Mutating a minibinder against an anti-sigma factor antagonist

This site mixes exposed hydrophobic side chains with acids, bases and small hydroxyl groups. A binder has to cover the greasy surface without stranding polar atoms away from water or a partner. The target is an anti-sigma factor antagonist from Thermomonosporaceae, and the binder is a three-helix protein of 67 residues.

Target sequence: MRQLTLTTRGRDGCAVISLRGELDIASADDLRRHLHAARRTHGDHLVLDLDDLEFMDSHGLSVIIGCHKAVTAGAGSLALTGARPIVRRTLQITGLDRRLSLYDTVEEATASTARTARTAPAPAPPAGEAATRPEATPA

Starting binder: MLSPRERRILEALKEEAQYFLRGGSPGEFEAFRRLPPGERREVRRRNRELTIRALRIYEREQERARQ

Predicted structure:
Amino acid sequence: MRQLTLTTRGRDGCAVISLRGELDIASADDLRRHLHAARRTHGDHLVLDLDDLEFMDSHGLSVIIGCHKAVTAGAGSLALTGARPIVRRTLQITGLDRRLSLYDTVEEATASTARTARTAPAPAPPAGEAATRPEATPA
Amino acid sequence: MLSPRERRILEALKEEAQYFLRGGSPGEFEAFRRLPPGERREVRRRNRELTIRALRIYEREQERARQ
């Protein structure tokens, strides 16, 4: 079984989460838990670095969608960067490439987020936790 | 021109994503975690194969549309 490896670092007011390996039914809960922890430490501006993500299926998509809805219910954001062709095609088939913020690099995503955060209203209280009760377990 | 089987494969993935966008969740996480390790590996393998098949069908249709 290829494991999913997850690391988080703060950068330019964002949490940058690097995913390596495969994101599927066996690893999606690990991602959900990791995203929840990252939000507690770094806030609700998230960048998922997919440069080393080799595969993603619909179970991985469900976690990413749930997280996107949770952070955008407040004043947060979720961006994806560096999707390899196989992952990008999965996003394209489902139409999510048009609904999620996609960038080529982490630098582009953090620069865009910093510009937006500078002009955004004060973040709401942790309504994101209450709003993260989609049918899936929230991050 | 997709065969009926190929259309079902692509549409299943699209429908699942729409379900998640409406707030749905996969119901099979709990059942998966209760499976023996050998069966978990088989579920992972089958899900991977179905996803890759959908991707290949999608790519073929995109190439045909460009022609």

Every structure here, and every gain, loss or tie, is a computational estimate rather than a measurement. Each variant was built on and compared with the current lead, initially the starting binder.

1. T51V, in the binder's third helix, ranked about the same as the current lead. Valine, which has a methyl in place of threonine's hydroxyl, kept the contact with target F55 and added one with target D57. The mutation was not carried forward.

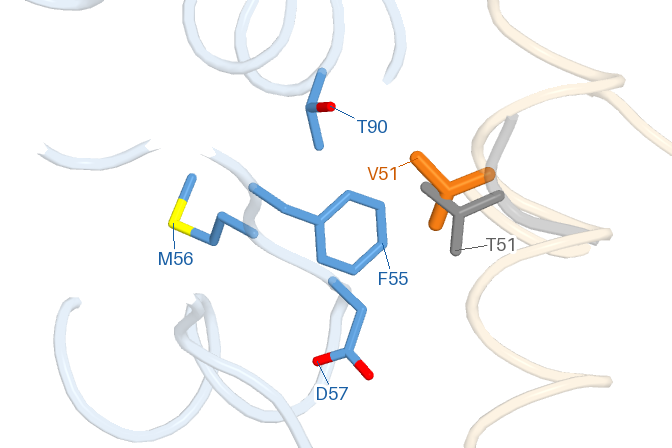
T51V near target F55, M56, D57 and T90, with the old side chain gray, the new one orange and target residues blue. Throughout, dashed lines are the polar contacts of just the one model drawn; the description keeps to bonds found in a majority of the models.

2. F29L, in the second helix, was predicted to be harmless. The phenylalanine had rested against target I25, A28 and H59, whereas leucine only grazed I25. Those ring contacts apparently contributed little, but with no gain, F29 stayed.

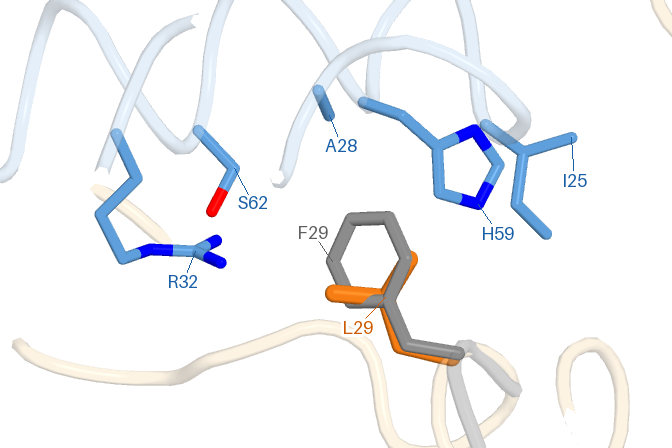
F29L with target I25, A28, R32, H59 and S62.

3. F20N, in the first helix, decreased predicted affinity. The ring had covered target S58, S62 and I65; asparagine offered just a hydrogen bond to S58, while binder E16 lost its own bond to that serine. A small amide was probably a poor substitute for broad nonpolar coverage.

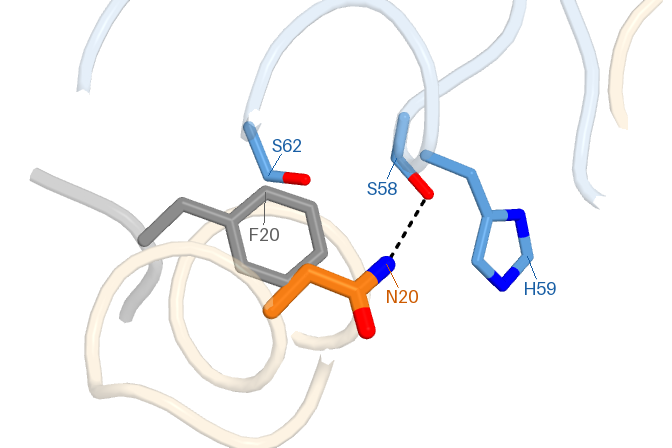
F20N beside target S58, H59 and S62, with the old binder overlaid on the new pose.

4. R44E, in the third helix, ranked worse. Arginine had formed a salt bridge with target D24 and a hydrogen bond to the backbone of target R2. Glutamate lost both and placed a negative charge beside D24, plausibly turning attraction into repulsion.

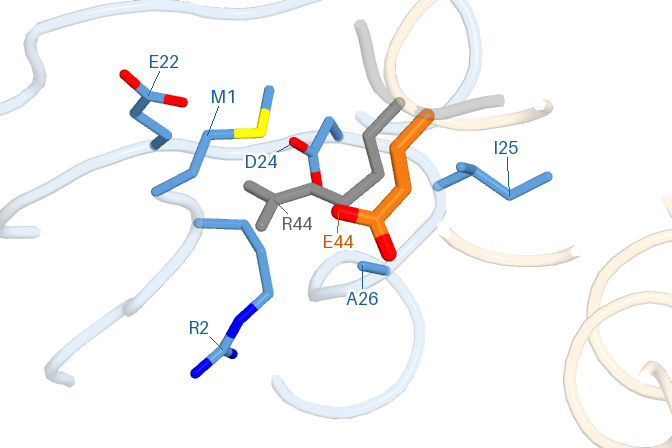
R44E among target M1, R2, E22, D24, I25 and A26.

5. R22Y/E28D was predicted to be harmful. Binder position 22 remained on the fringe near target K69. In the second helix, the shorter aspartate lost the hydrogen bond from E28 to target H59, and binder P26 lost contact with target H59 and S62. Neither mutation could be blamed individually.

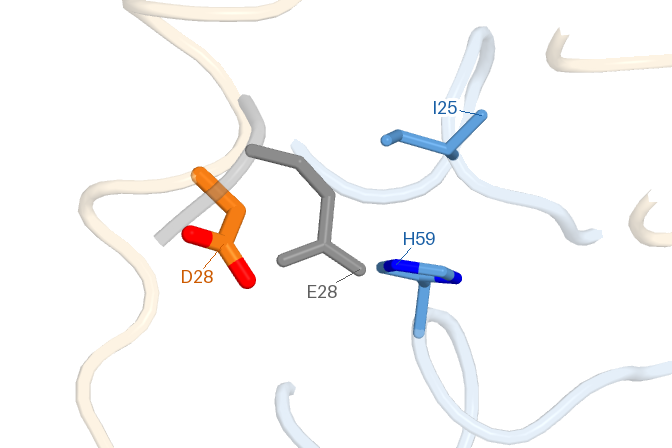
E28D with target I25 and H59.

6. K14M, in the first helix, left predicted affinity essentially unchanged. Methionine leaned on target I93 as lysine had, suggesting that this contact did not need a charge. The starting binder remained the current lead.

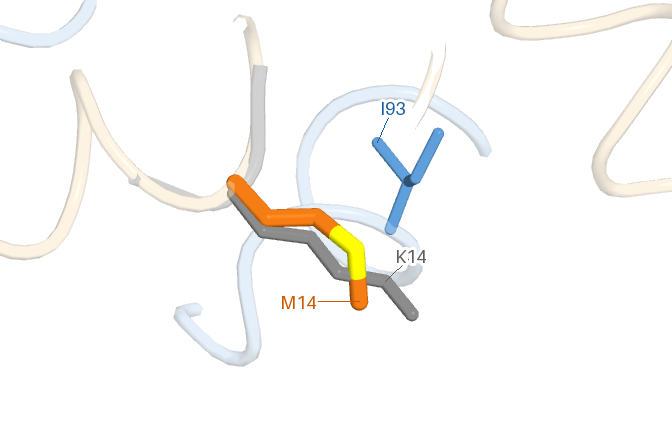
K14M next to target I93.

7. F20Y/L55P ranked far worse. Tyrosine preserved the ring's contacts with target S58, S62 and I65. In the third helix, L55 had touched target I86, R89, T90 and I93, but proline reached only the first two. Proline also lacks the backbone NH that a helix relies on, making it the likelier culprit, although it was not tested alone.

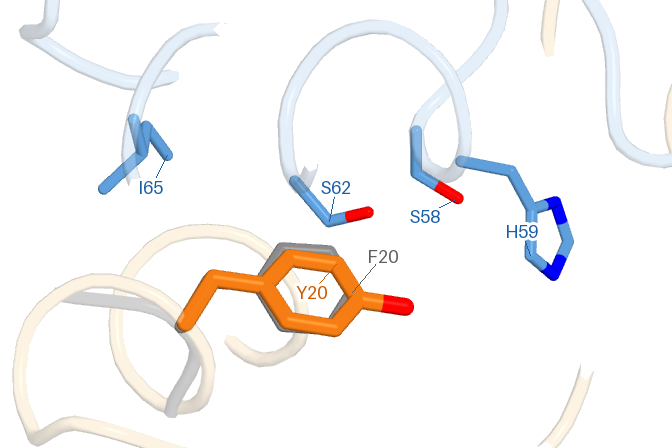
F20Y with target S58, H59, S62 and I65.

8. F32L, in the second helix, sharply decreased predicted affinity. Phenylalanine had spanned target I25 and A26, and leucine retained only I25. The salt bridge from binder R33 to target D29 also disappeared. A broad, flat ring may be needed to seat this helix against the target loop.

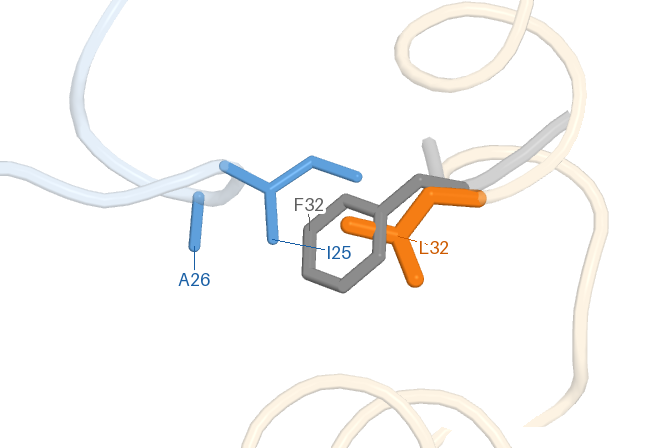
F32L against target I25 and A26.

9. S25Y/L55N ranked better and became the current lead. In the loop after the binder's first helix, S25 had made no lasting target contact, while tyrosine lay against target R32 and hydrogen-bonded to it. N55 exchanged much of leucine's nonpolar contact for hydrogen bonds to target R89 and T90. Either or both could account for the gain.

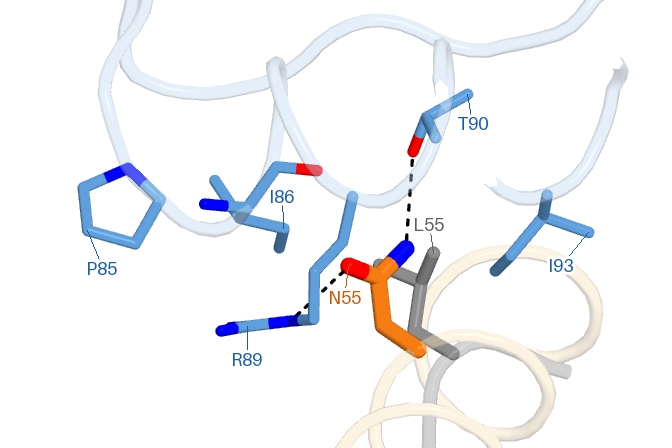
L55N with target P85, I86, R89, T90 and I93.

10. F20N/N55T made binding less likely, by the model. Asparagine again reduced the ring's contacts to a hydrogen bond with target S58. Threonine touched target R89 but lost the hydrogen bonds to it and to T90. Because F20N had already ranked worse alone, the share due to N55T was unclear.

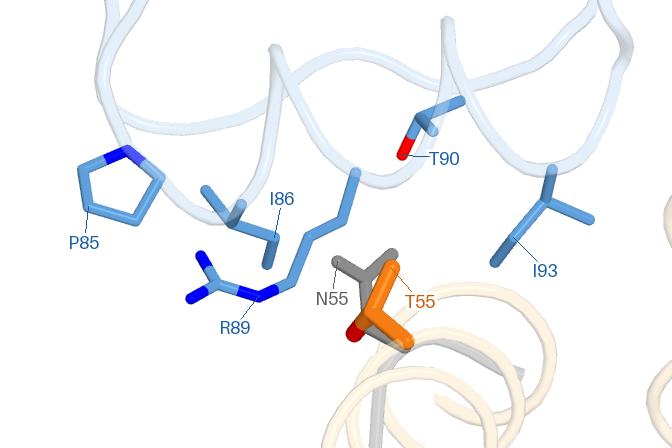
N55T with target P85, I86, R89, T90 and I93.

11. F29Y/F32Y tied with the current lead and was not kept. Y29 only brushed target I25, much as leucine had. Y32 still covered target I25 and A26, consistent with a preference for an aromatic ring there. Binder R33 lost its salt bridge to target D29, so that loss alone probably did not explain the drop with F32L.

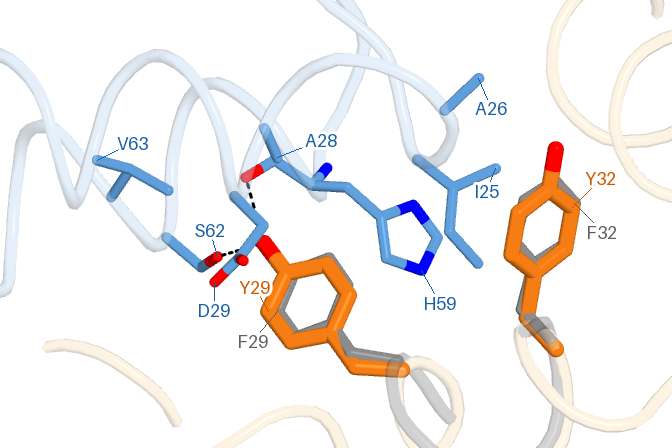
F29Y/F32Y with target I25, A26, A28, D29, H59, S62 and V63.

12. F20D ranked worse. Aspartate hydrogen-bonded to target S58 and touched S62, but lost the contact with I65 and the backbone hydrogen bond to target K69. As with asparagine, a short polar side chain seemed unable to replace the ring.

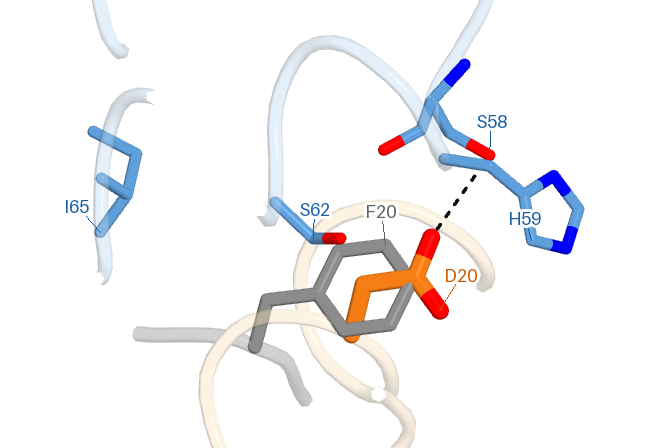
F20D with target S58, H59, S62 and I65.

13. E28R was predicted to be neutral, so E28 stayed. Arginine gave up the hydrogen bond to target H59 and only skimmed that residue and target I25. That bond was apparently dispensable in the current lead, which cautions against using its loss to explain R22Y/E28D.

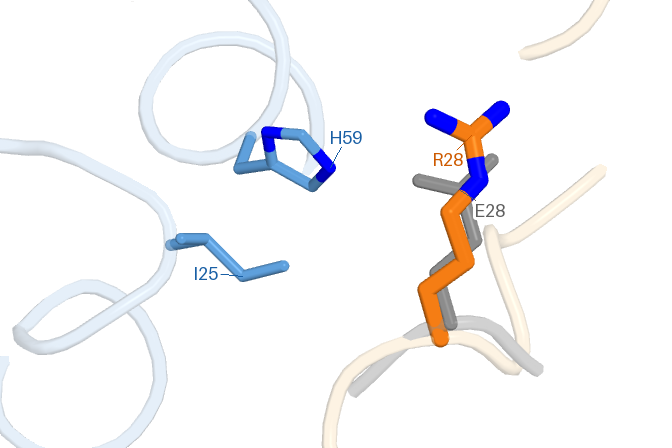
E28R near target I25 and H59.

14. With K14W/A17T, both in the first helix, the ranking held steady and the current lead stood. Tryptophan left target I93 for T94 and the target's tail, from A131 to P134, hydrogen-bonding to the backbone of A131 and T132. Threonine kept alanine's contact with target T94 and added L96. The tail, rich in proline and alanine, is probably flexible, so contacts with it may be worth little.

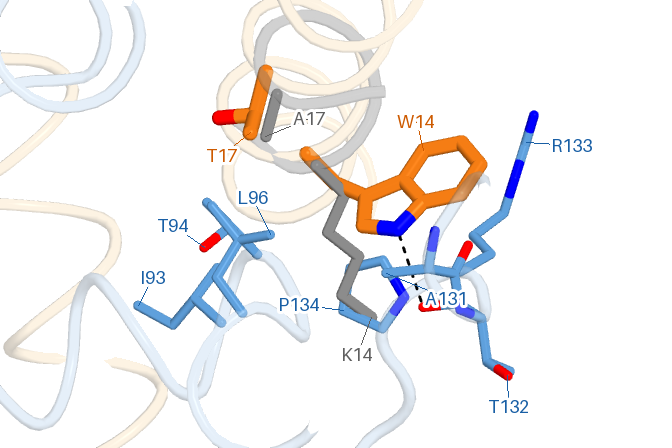
K14W/A17T with target I93, T94, L96 and A131 to P134, with the old binder overlaid on the new pose.

15. I52E/E59Q, in the third helix, was predicted to be harmless and was not retained. Binder position 52 stayed at the margin of target F55 and I86. Glutamine still lay against target R89 but could not form glutamate's salt bridge, which suggests that this ion pair added little.

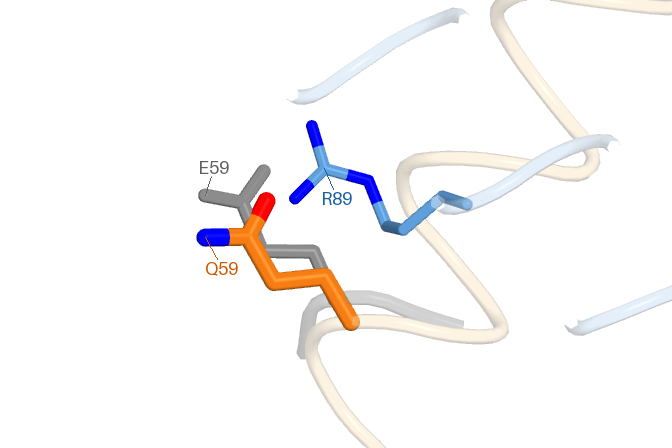
E59Q beside target R89.

16. T51V, now on the S25Y/L55N background, increased predicted affinity and became the current lead. As before, valine kept target F55 and added D57, while binder Y25 no longer rested on target R32. A methyl may suit the neighboring ring better than a hydroxyl does, but the contacts do not explain why the mutation helped only this time.

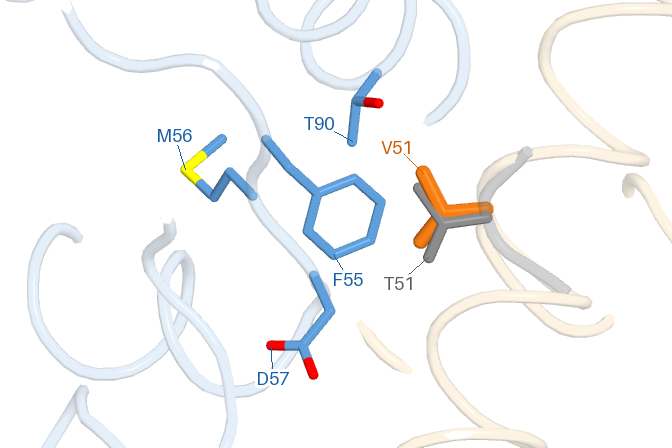
T51V with target F55, M56, D57 and T90.

17. L21I/E59Q ranked level with the current lead and was not adopted. In the first helix, isoleucine kept leucine's contacts with target I65 and L96 and the backbone hydrogen bond to K69, losing only R99. Glutamine touched target R89 just as glutamate did, since the current lead already lacked that salt bridge.

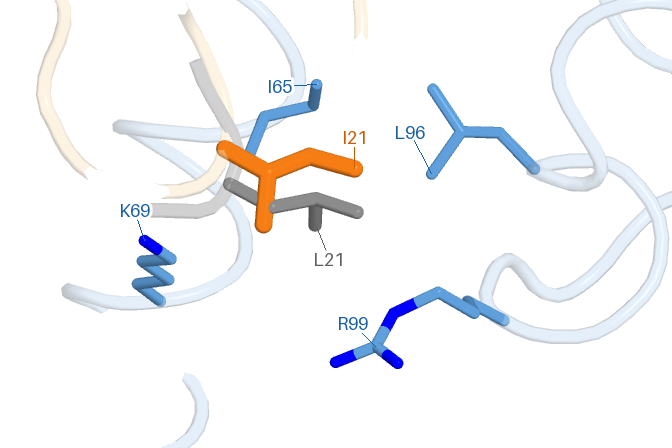
L21I with target I65, K69, L96 and R99.

The best design carried S25Y/T51V/L55N. It ranked far better than the starting binder, and its interface was predicted with confidence.

Final binder: MLSPRERRILEALKEEAQYFLRGGYPGEFEAFRRLPPGERREVRRRNRELVIRANRIYEREQERARQ

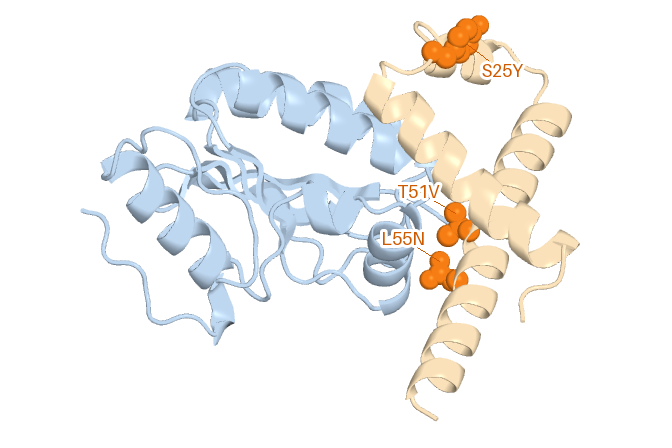
The final complex, with the target pale blue, the binder pale orange and side chains that differ from the start as orange spheres.

For this target, the predictions favor a binder with an aromatic ring at position 20, over the target helix bearing S58 and S62, and another at position 32, against target I25 and A26. They also favor arginine at binder position 44, facing target D24. In the third helix, the preferred combination has valine at 51 beside target F55 and asparagine at 55 hydrogen-bonding to target R89 and T90. That asparagine arrived with Y25, which had no steady target contact in the final model, but their contributions were never separated.

Binder positions 14, 17, 21, 28, 29, 52 and 59 accepted at least one substitution, alone or in a pair, with little predicted effect. The predictions argue against short polar residues at binder position 20, leucine at 32, an acid at 44 and, less certainly, proline at 55.